# Side-chain swaps in a minibinder for Butyrivibrio RNase H

The target was RNase H from an unclassified Butyrivibrio.

Target sequence: MDNIDLYIHTSIKGVNPTTGKHIYVLEFKSDKGPVTLTGGPKDIEEATSYLAELRAINEALGRLKKTCSINIHIQNRILASALQNKWFAAWKSSGYKNSKGEDVAHKEEWETFNELLKDNTIKTVVCDRHSYSSWMENECGA

Starting binder: WFQAMNAAFQILIRAVEKEKKKMKKKKKKSKKEIEKALIKVIERPIRSLSPEQRKALEKYSASELLALASMFSPD

Predicted complex (target, then binder):
């Protein structure tokens, strides 16, 4: 199974929904060096960093034509917890309901994630900075 | 450095997908004939790339680039 690093960035900071951008880099490390594929920057409205990162992940997953092992590098710790603890799988089984019987936050995006994930495997890395951080910040304006 | 890589790779992905679509409209060919046609498509875009873009891809064989470009769909 091929190994892919997926790096996610959003200009959105803070806790209040706002307009910003998200961007990703898919990196495949070959014997002869890394090969990269970027997507974005793309505008997003009424979004927290959680939503922006999740949508960027979904866009990147939609680019894959082959089953891969994916290391996802993000900054939002609540999203990282959902990915690391596989909350998305439990939500799929429960019809995307919380303990009160209400739809979980961002149900549509999590439905898309579960659909795109299929046979891919993921690991999640919480990372403030990496080789692509400066470029991604520049492309997004923040 | 990787910006040239990304731009070149996007061009390759689009070129491979375009040729695959054209081959669906034609009679079937052997796997080796299909691979040869796609390798020629990859070689053609590489020659049209900027010097910086060509340098980013020059260490990879056409077969390696085809394998990599086939892993992804166009944006």
């Amino acid at each position: 199974m091929d190994n892919i690093d997926l790096y996610i960035h959003t200009s959105i900071k803070g806790v209040n929904p706002t307009t910003g951008k998200h961007i990703y880099v898919l990196e495949f490390k070959s014997d002869k060096g890394p090969v990269t594929l970027t997507g974005g920057p793309k505008d997003i409205e009424e979004a927290t960093s959680y939503l922006a990162e999740l949508r960027a992940i979904n866009e990147a997953l939609g680019r894959l034509k082959k089953t891969c092992s994916i290391n996802i590098h993000i900054q939002n710790r609540i999203l990282a917890s959902a990915l690391q603890n596989k909350w998305f799988a439990a939500w799929k089984s429960s019809g995307y309901k919380n303990s009160k019987g209400e739809d979980v936050a961002h149900k549509e995006e999590w439905e898309t994630f579960n659909e795109l994930l299929k046979d891919n495997t993921i690991k999640t890395v919480v990372c403030d900075r990496h080789s692509y951080s400066s470029w991604m910040e520049n492309e997004c304006g923040a | 450095w990787f910006q040239a890589m990304n731009a070149a790779f996007q061009i390759l992905i689009r070129a491979v997908e375009k040729e695959k679509k054209k081959m669906k409209k034609k009679k079937k060919k052997s796997k080796k004939e299909i691979e040869k046609a796609l390798i020629k498509v990859i070689e053609r875009p590489i020659r049209s790339l900027s010097p910086e873009q060509r340098k980013a891809l020059e260490k990879y064989s056409a077969s390696e680039l085809l394998a990599l470009a086939s892993m992804f769909s166009p944006d």

All structures and binding outcomes here were predicted by computer, not measured.

## The fourth helix

The first candidate was Met71Leu. The binder's Met71 lay against the target's Asp2 and Phe28 and shared a backbone hydrogen bond with Lys65. The variant was predicted to bind less favorably than the starting design, which stayed on as the template, the best design so far. Leucine kept the hydrogen bond but traded Asp2 and Phe28 for Lys66, suggesting that methionine's flexible reach mattered.

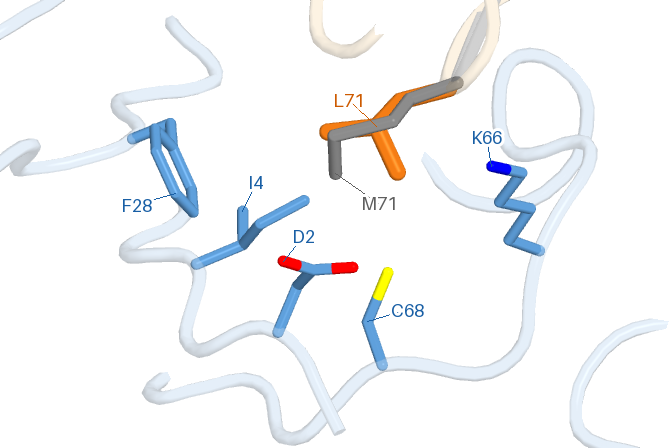
Met71Leu beside the target's Asp2, Phe28 and Lys66, with the old side chain gray, the new one orange and target residues blue. Each close-up shows one of several predicted models, with close polar atoms joined by dashes; the text goes by what most predictions agree on, which may be fewer bonds.

Glu64Ala replaced a glutamate that formed a salt bridge with the target's Lys32. The swap made predicted binding weaker. Alanine had no lasting contact, and the binder's Lys59 and Tyr60 each lost a hydrogen bond, to Lys32 and Gly33 respectively. So small a side chain may have left this target loop poorly supported.

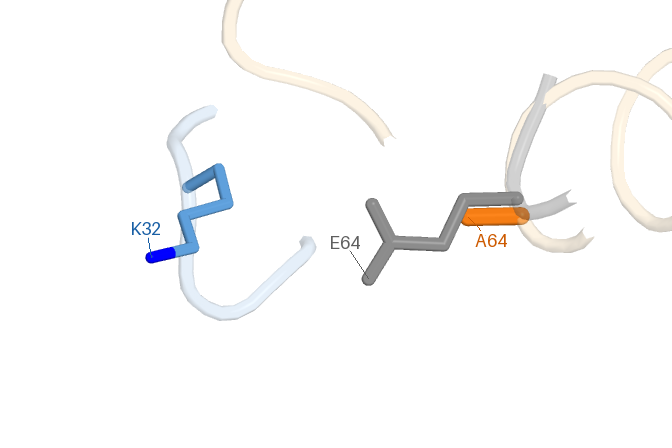
Glu64Ala near the target's Lys32.

## The edge strand and the loop around Lys32

Phe9Trp+Lys59Tyr changed two sites. Phe9 rested on the target's Val35 and Leu37, while Lys59 touched and hydrogen-bonded to Lys32. Basically, the pair moved modelled binding neither way. Trp9 kept only Val35, and Tyr59 only a backbone hydrogen bond. New contacts from the binder's Met5 to the target's Pro34 and Thr36 may have compensated, but neither swap could be judged alone.

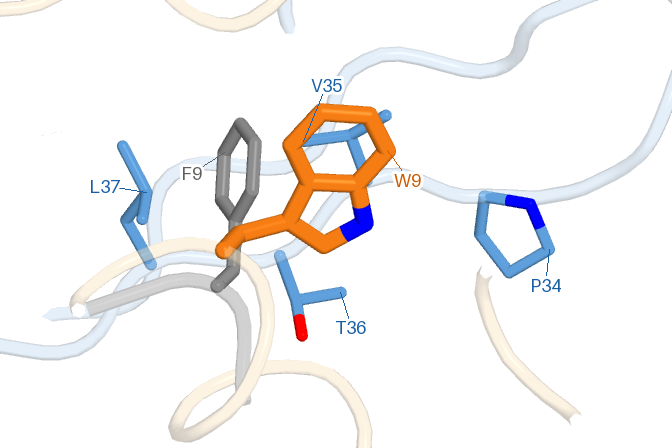
Phe9Trp with the target's Pro34, Val35, Thr36 and Leu37.

## The binder's tail and its surroundings

Asp75Ser removed the binder's terminal aspartate, which was salt-bridged to the target's Arg63. The variant was computed to bind about as favorably as the template. Serine only grazed Arg63, so the bridge probably contributed little, as is common for charge pairs at a mobile chain end.

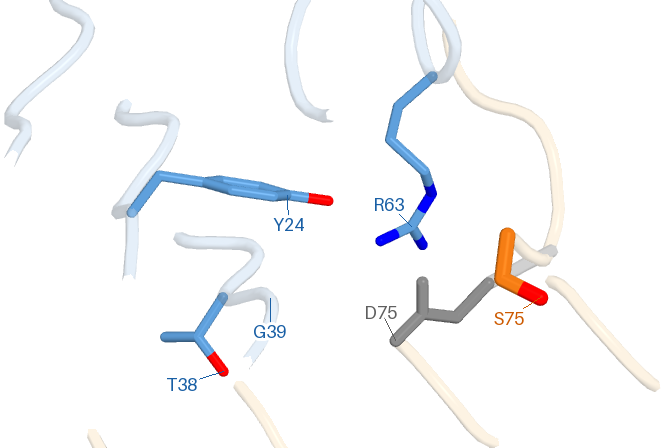
Asp75Ser with the target's Tyr24, Thr38 and Arg63.

Phe72Trp enlarged a ring that sat among the target's Ile4, Leu26, Leu37 and Leu64. It made predicted binding no different. Tryptophan touched the same residues, while the binder's Tyr60 and Glu64 lost some contacts. This hydrophobic pocket apparently accepted a larger ring without rewarding it.

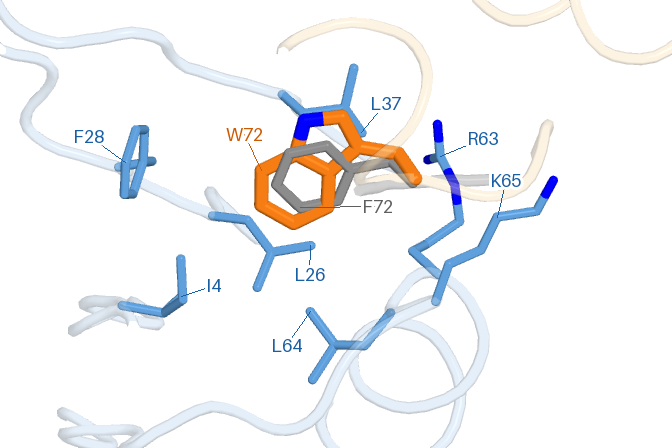
Phe72Trp among the target's Ile4, Leu26, Leu37 and Leu64.

Glu64Leu revisited the salt-bridge partner of the target's Lys32. Modelled binding essentially stayed put. Leucine merely brushed the target's Phe28 and Ser30, and the same hydrogen bonds vanished as with alanine. Those losses and the missing charge therefore could not alone explain alanine's result; side-chain bulk may have been the difference.

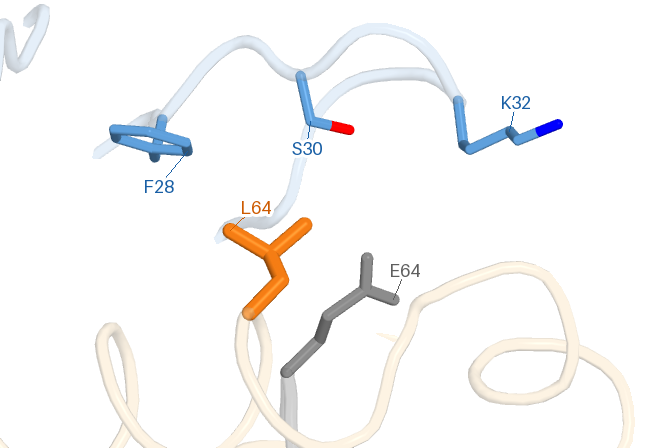
Glu64Leu near the target's Phe28, Ser30 and Lys32.

Ser73Gly stripped the side chain from a residue that touched the target's Lys65 and hydrogen-bonded to Arg63 through its backbone. In simulations, the variant's predicted binding roughly matched the template's. Glycine lost Lys65 but kept the hydrogen bonds, which suggested that serine's main contribution was its backbone.

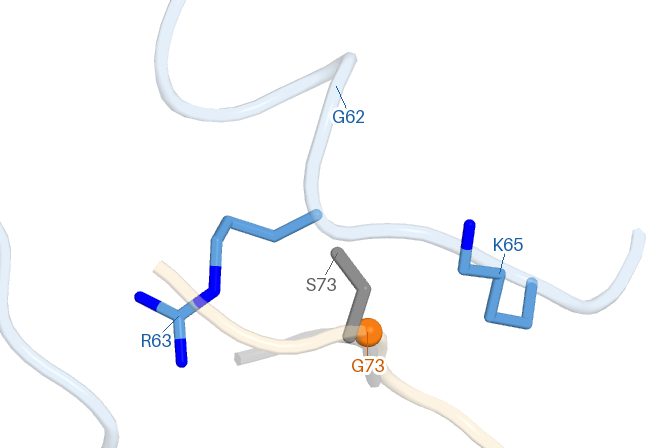
Ser73Gly beside the target's Gly62, Arg63 and Lys65.

Phe72Asp put a carboxylate where the ring had met the target's Ile4, Leu26, Leu37 and Leu64. This made predicted binding far weaker, and no reliable bound arrangement emerged. The likely cause was twofold: aspartate could not fill the pocket, and burying a charge among hydrocarbon side chains is costly.

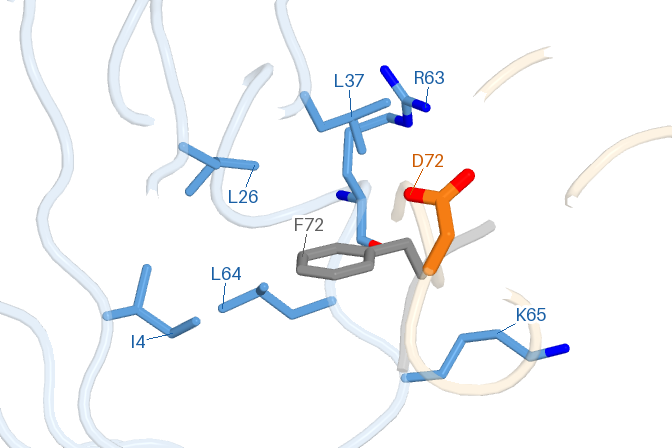
Phe72Asp, laid onto the template's pose, with the target's Ile4, Leu26, Leu37 and Leu64.

## Around Arg63, Leu37 and Val35

Gln10Val replaced a glutamine that lay on the target's Leu37 and hydrogen-bonded to Arg63 and the Thr38 backbone. Computed binding hardly shifted. Valine scarcely reached Leu37, while the binder's Pro74 gained a backbone hydrogen bond to Arg63. Glutamine's bonds seemed dispensable, perhaps because they were little better than bonds to water.

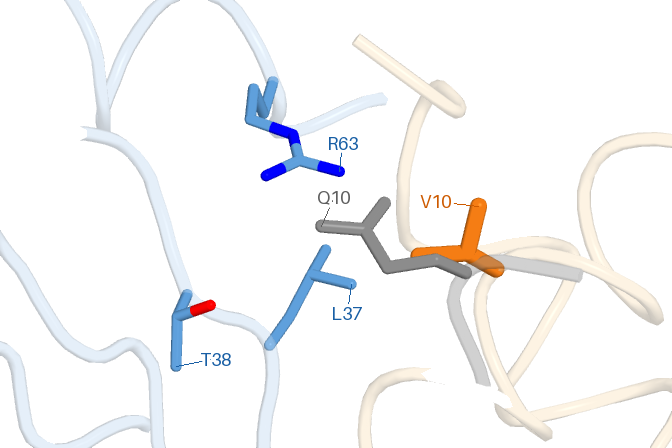
Gln10Val with the target's Leu37, Thr38 and Arg63.

Asp75Tyr exchanged the terminal salt bridge to the target's Arg63 for an aromatic ring. The variant was predicted to bind less favorably than the template. Tyrosine made only glancing contact with the target's Gly62 and Arg63. Since serine had been tolerated, the trouble was more likely a bulky ring with nowhere to settle than the lost charge.

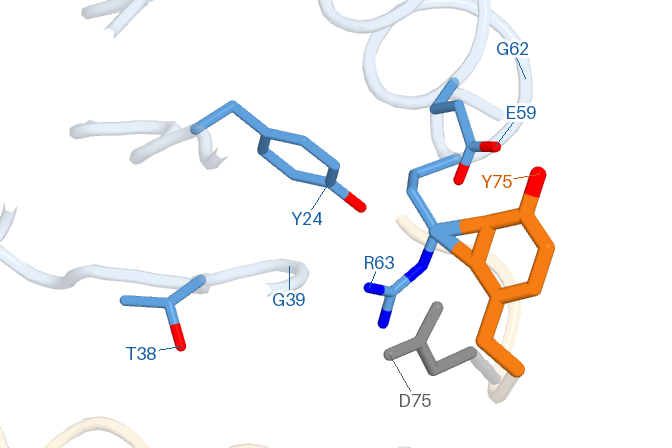
Asp75Tyr near the target's Tyr24, Glu59, Gly62 and Arg63.

Leu68Val shortened a side chain that leaned on the target's Phe28. It left predicted binding about the same. Valine kept Phe28 and also touched the target's Val35, so either aliphatic shape appeared adequate for this nonpolar surface.

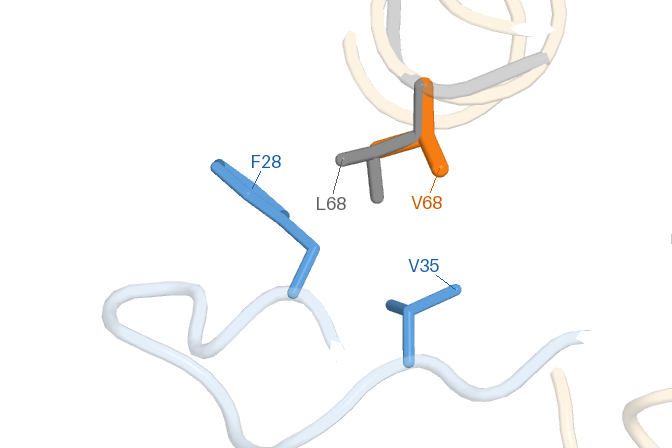
Leu68Val with the target's Phe28 and Val35.

Phe9Tyr added a hydroxyl to the ring covering the target's Val35 and Leu37. In effect, computed binding went nowhere. Tyrosine retained both contacts but made no hydrogen bond to the target, so the ring presumably did the work. None of the candidates so far had displaced the starting template.

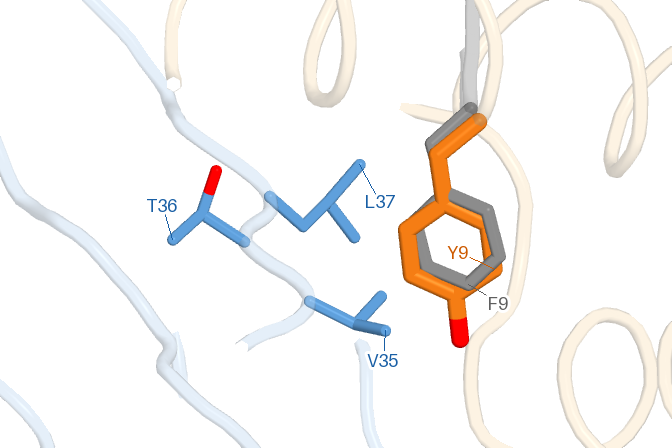
Phe9Tyr against the target's Val35, Thr36 and Leu37.

## The first helix and the flanking loops

Met5Phe+Ser73His altered both ends of the binder. Met5 touched the target's Val35, and Ser73 contacted Lys65 while its backbone held Arg63. The variant was predicted to bind more favorably, and it became the template. Phe5 stayed on Val35, while His73 kept serine's interactions and added packing against Arg63. Either ring might have covered the surface better, and the credit could not be divided.

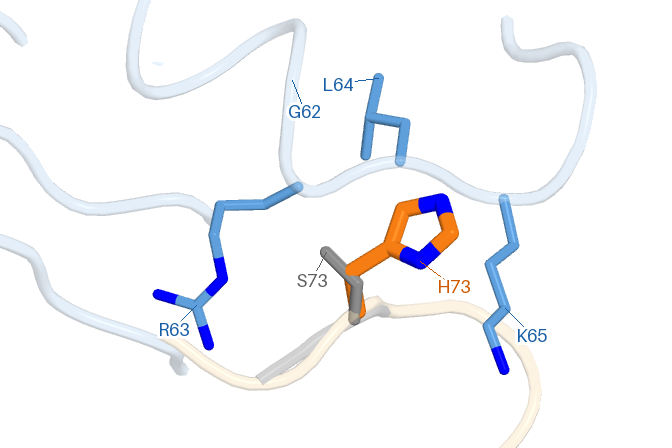
Ser73His with the target's Gly62, Arg63, Leu64 and Lys65.

Asn6Pro replaced an asparagine that hydrogen-bonded to both the backbone and side chain of the target's Thr38. It made predicted binding stronger and was carried forward. Proline still touched Thr38, but without hydrogen bonds, and the binder's Gln10 lost its own bond there. Meanwhile, the binder's Phe9 picked up Leu37, and Tyr60 regained Gly33 and Val35. Proline often disrupts helices, but this near the helix's start its rigid ring may have seated the binder better.

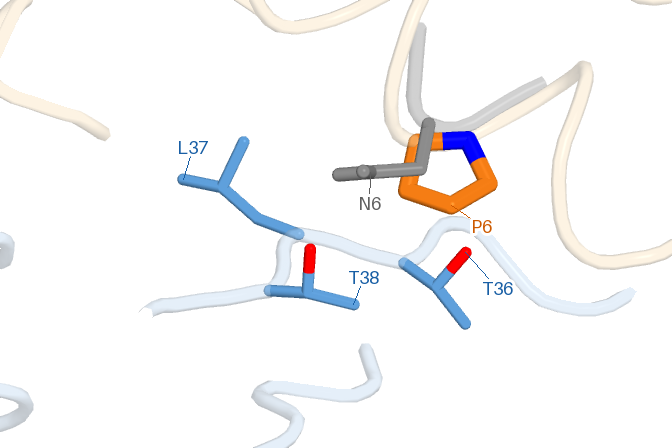
Asn6Pro beside the target's Thr36, Leu37 and Thr38.

Tyr60Asp removed a ring that lay on the target's Lys32 and Val35 and hydrogen-bonded to Ser30 and the Gly33 backbone. The swap pushed predicted binding sharply downward, leaving no trustworthy model of the complex. A negative charge near Lys32 was apparently no substitute for the ring. The Gly33 bond had disappeared harmlessly in earlier candidates, so lost packing or a poorly placed charge was the likelier cause.

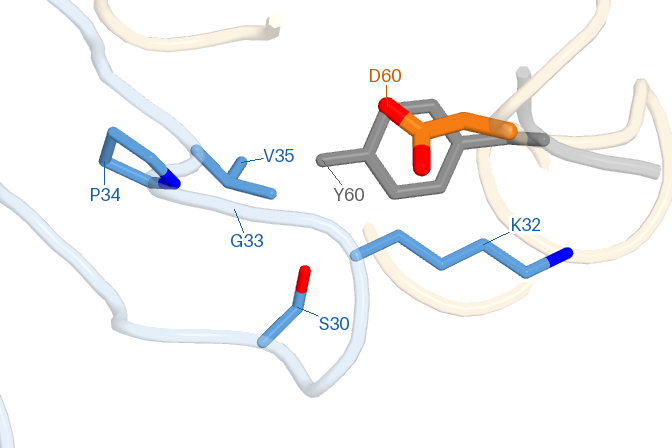
Tyr60Asp, laid onto the template's pose, with the target's Ser30, Lys32, Gly33 and Val35.

Gln10Glu charged a side chain that, in this template, touched the target's Leu37 and hydrogen-bonded to Arg63. The variant was computed to bind more favorably and took over as template. Glu10 gave up Leu37 but formed a salt bridge with Arg63, and the binder's Trp1 reached the target's Tyr132. Valine's neutral result on the earlier template fitted the idea that charge added something an uncharged residue could not.

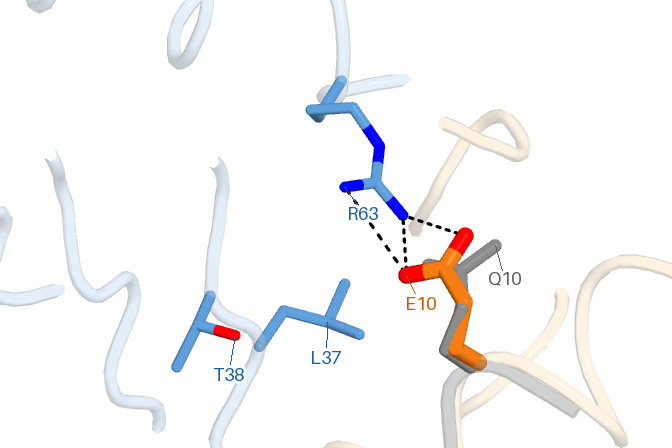
Gln10Glu with the target's Leu37, Thr38 and Arg63.

Glu17Asp+Ser70Leu changed Glu17, which was salt-bridged to the target's Lys65, and Ser70, which only skimmed Lys65 and Lys66. Together they made predicted binding no different, and the template stood. The shorter Asp17 barely reached Lys65, and Leu70 stayed as peripheral as serine. Both sites were probably minor, although opposing effects could have cancelled.

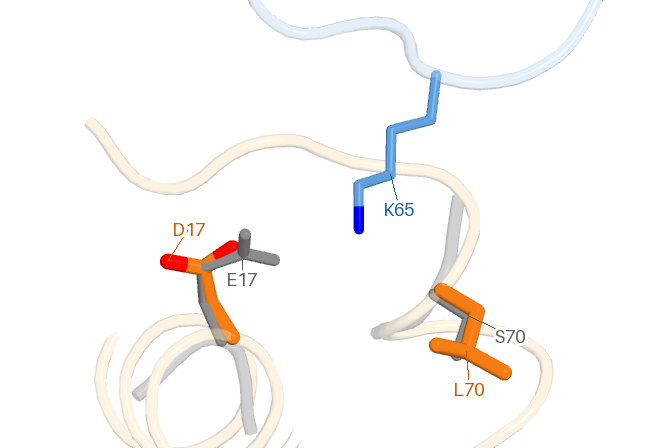
Glu17Asp+Ser70Leu around the target's Lys65.

## What the target wanted

The best design carried Met5Phe+Asn6Pro+Gln10Glu+Ser73His. It was predicted to bind far better than the starting design, with a confidently modelled interface.

Final binder: WFQAFPAAFEILIRAVEKEKKKMKKKKKKSKKEIEKALIKVIERPIRSLSPEQRKALEKYSASELLALASMFHPD

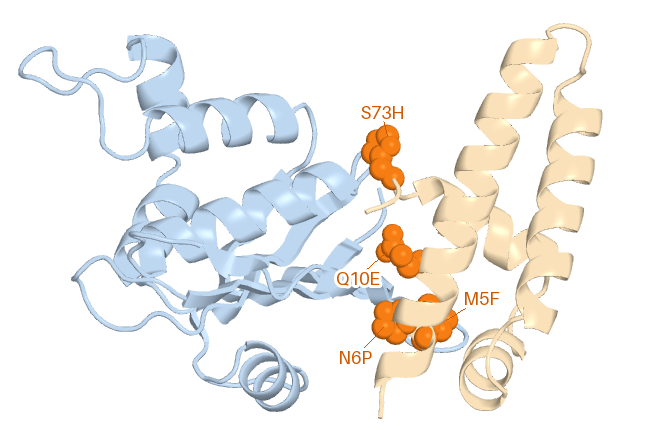
The final complex, with the target pale blue, the binder pale orange and side chains that differ from the start as orange spheres.

The predictions favored aromatic anchors at binder positions 72 and 60: phenylalanine or tryptophan in the pocket formed by the target's Ile4, Leu37 and Leu64, and tyrosine across its Lys32 and Val35. Around these, they supported methionine at 71, leucine or valine at 68, and an aromatic ring at 9.

Along the first helix, they preferred proline at 6 against the target's Thr38 and glutamate at 10 facing Arg63. Phenylalanine at 5 and histidine at 73 were favored as a pair, with the backbone of 73 still holding Arg63. The salt bridges from positions 64 and 75 appeared optional.

Above all, the predictions argued against aspartate at either anchor. They also disfavored leucine at 71, alanine at 64 and a bulky tyrosine at 75.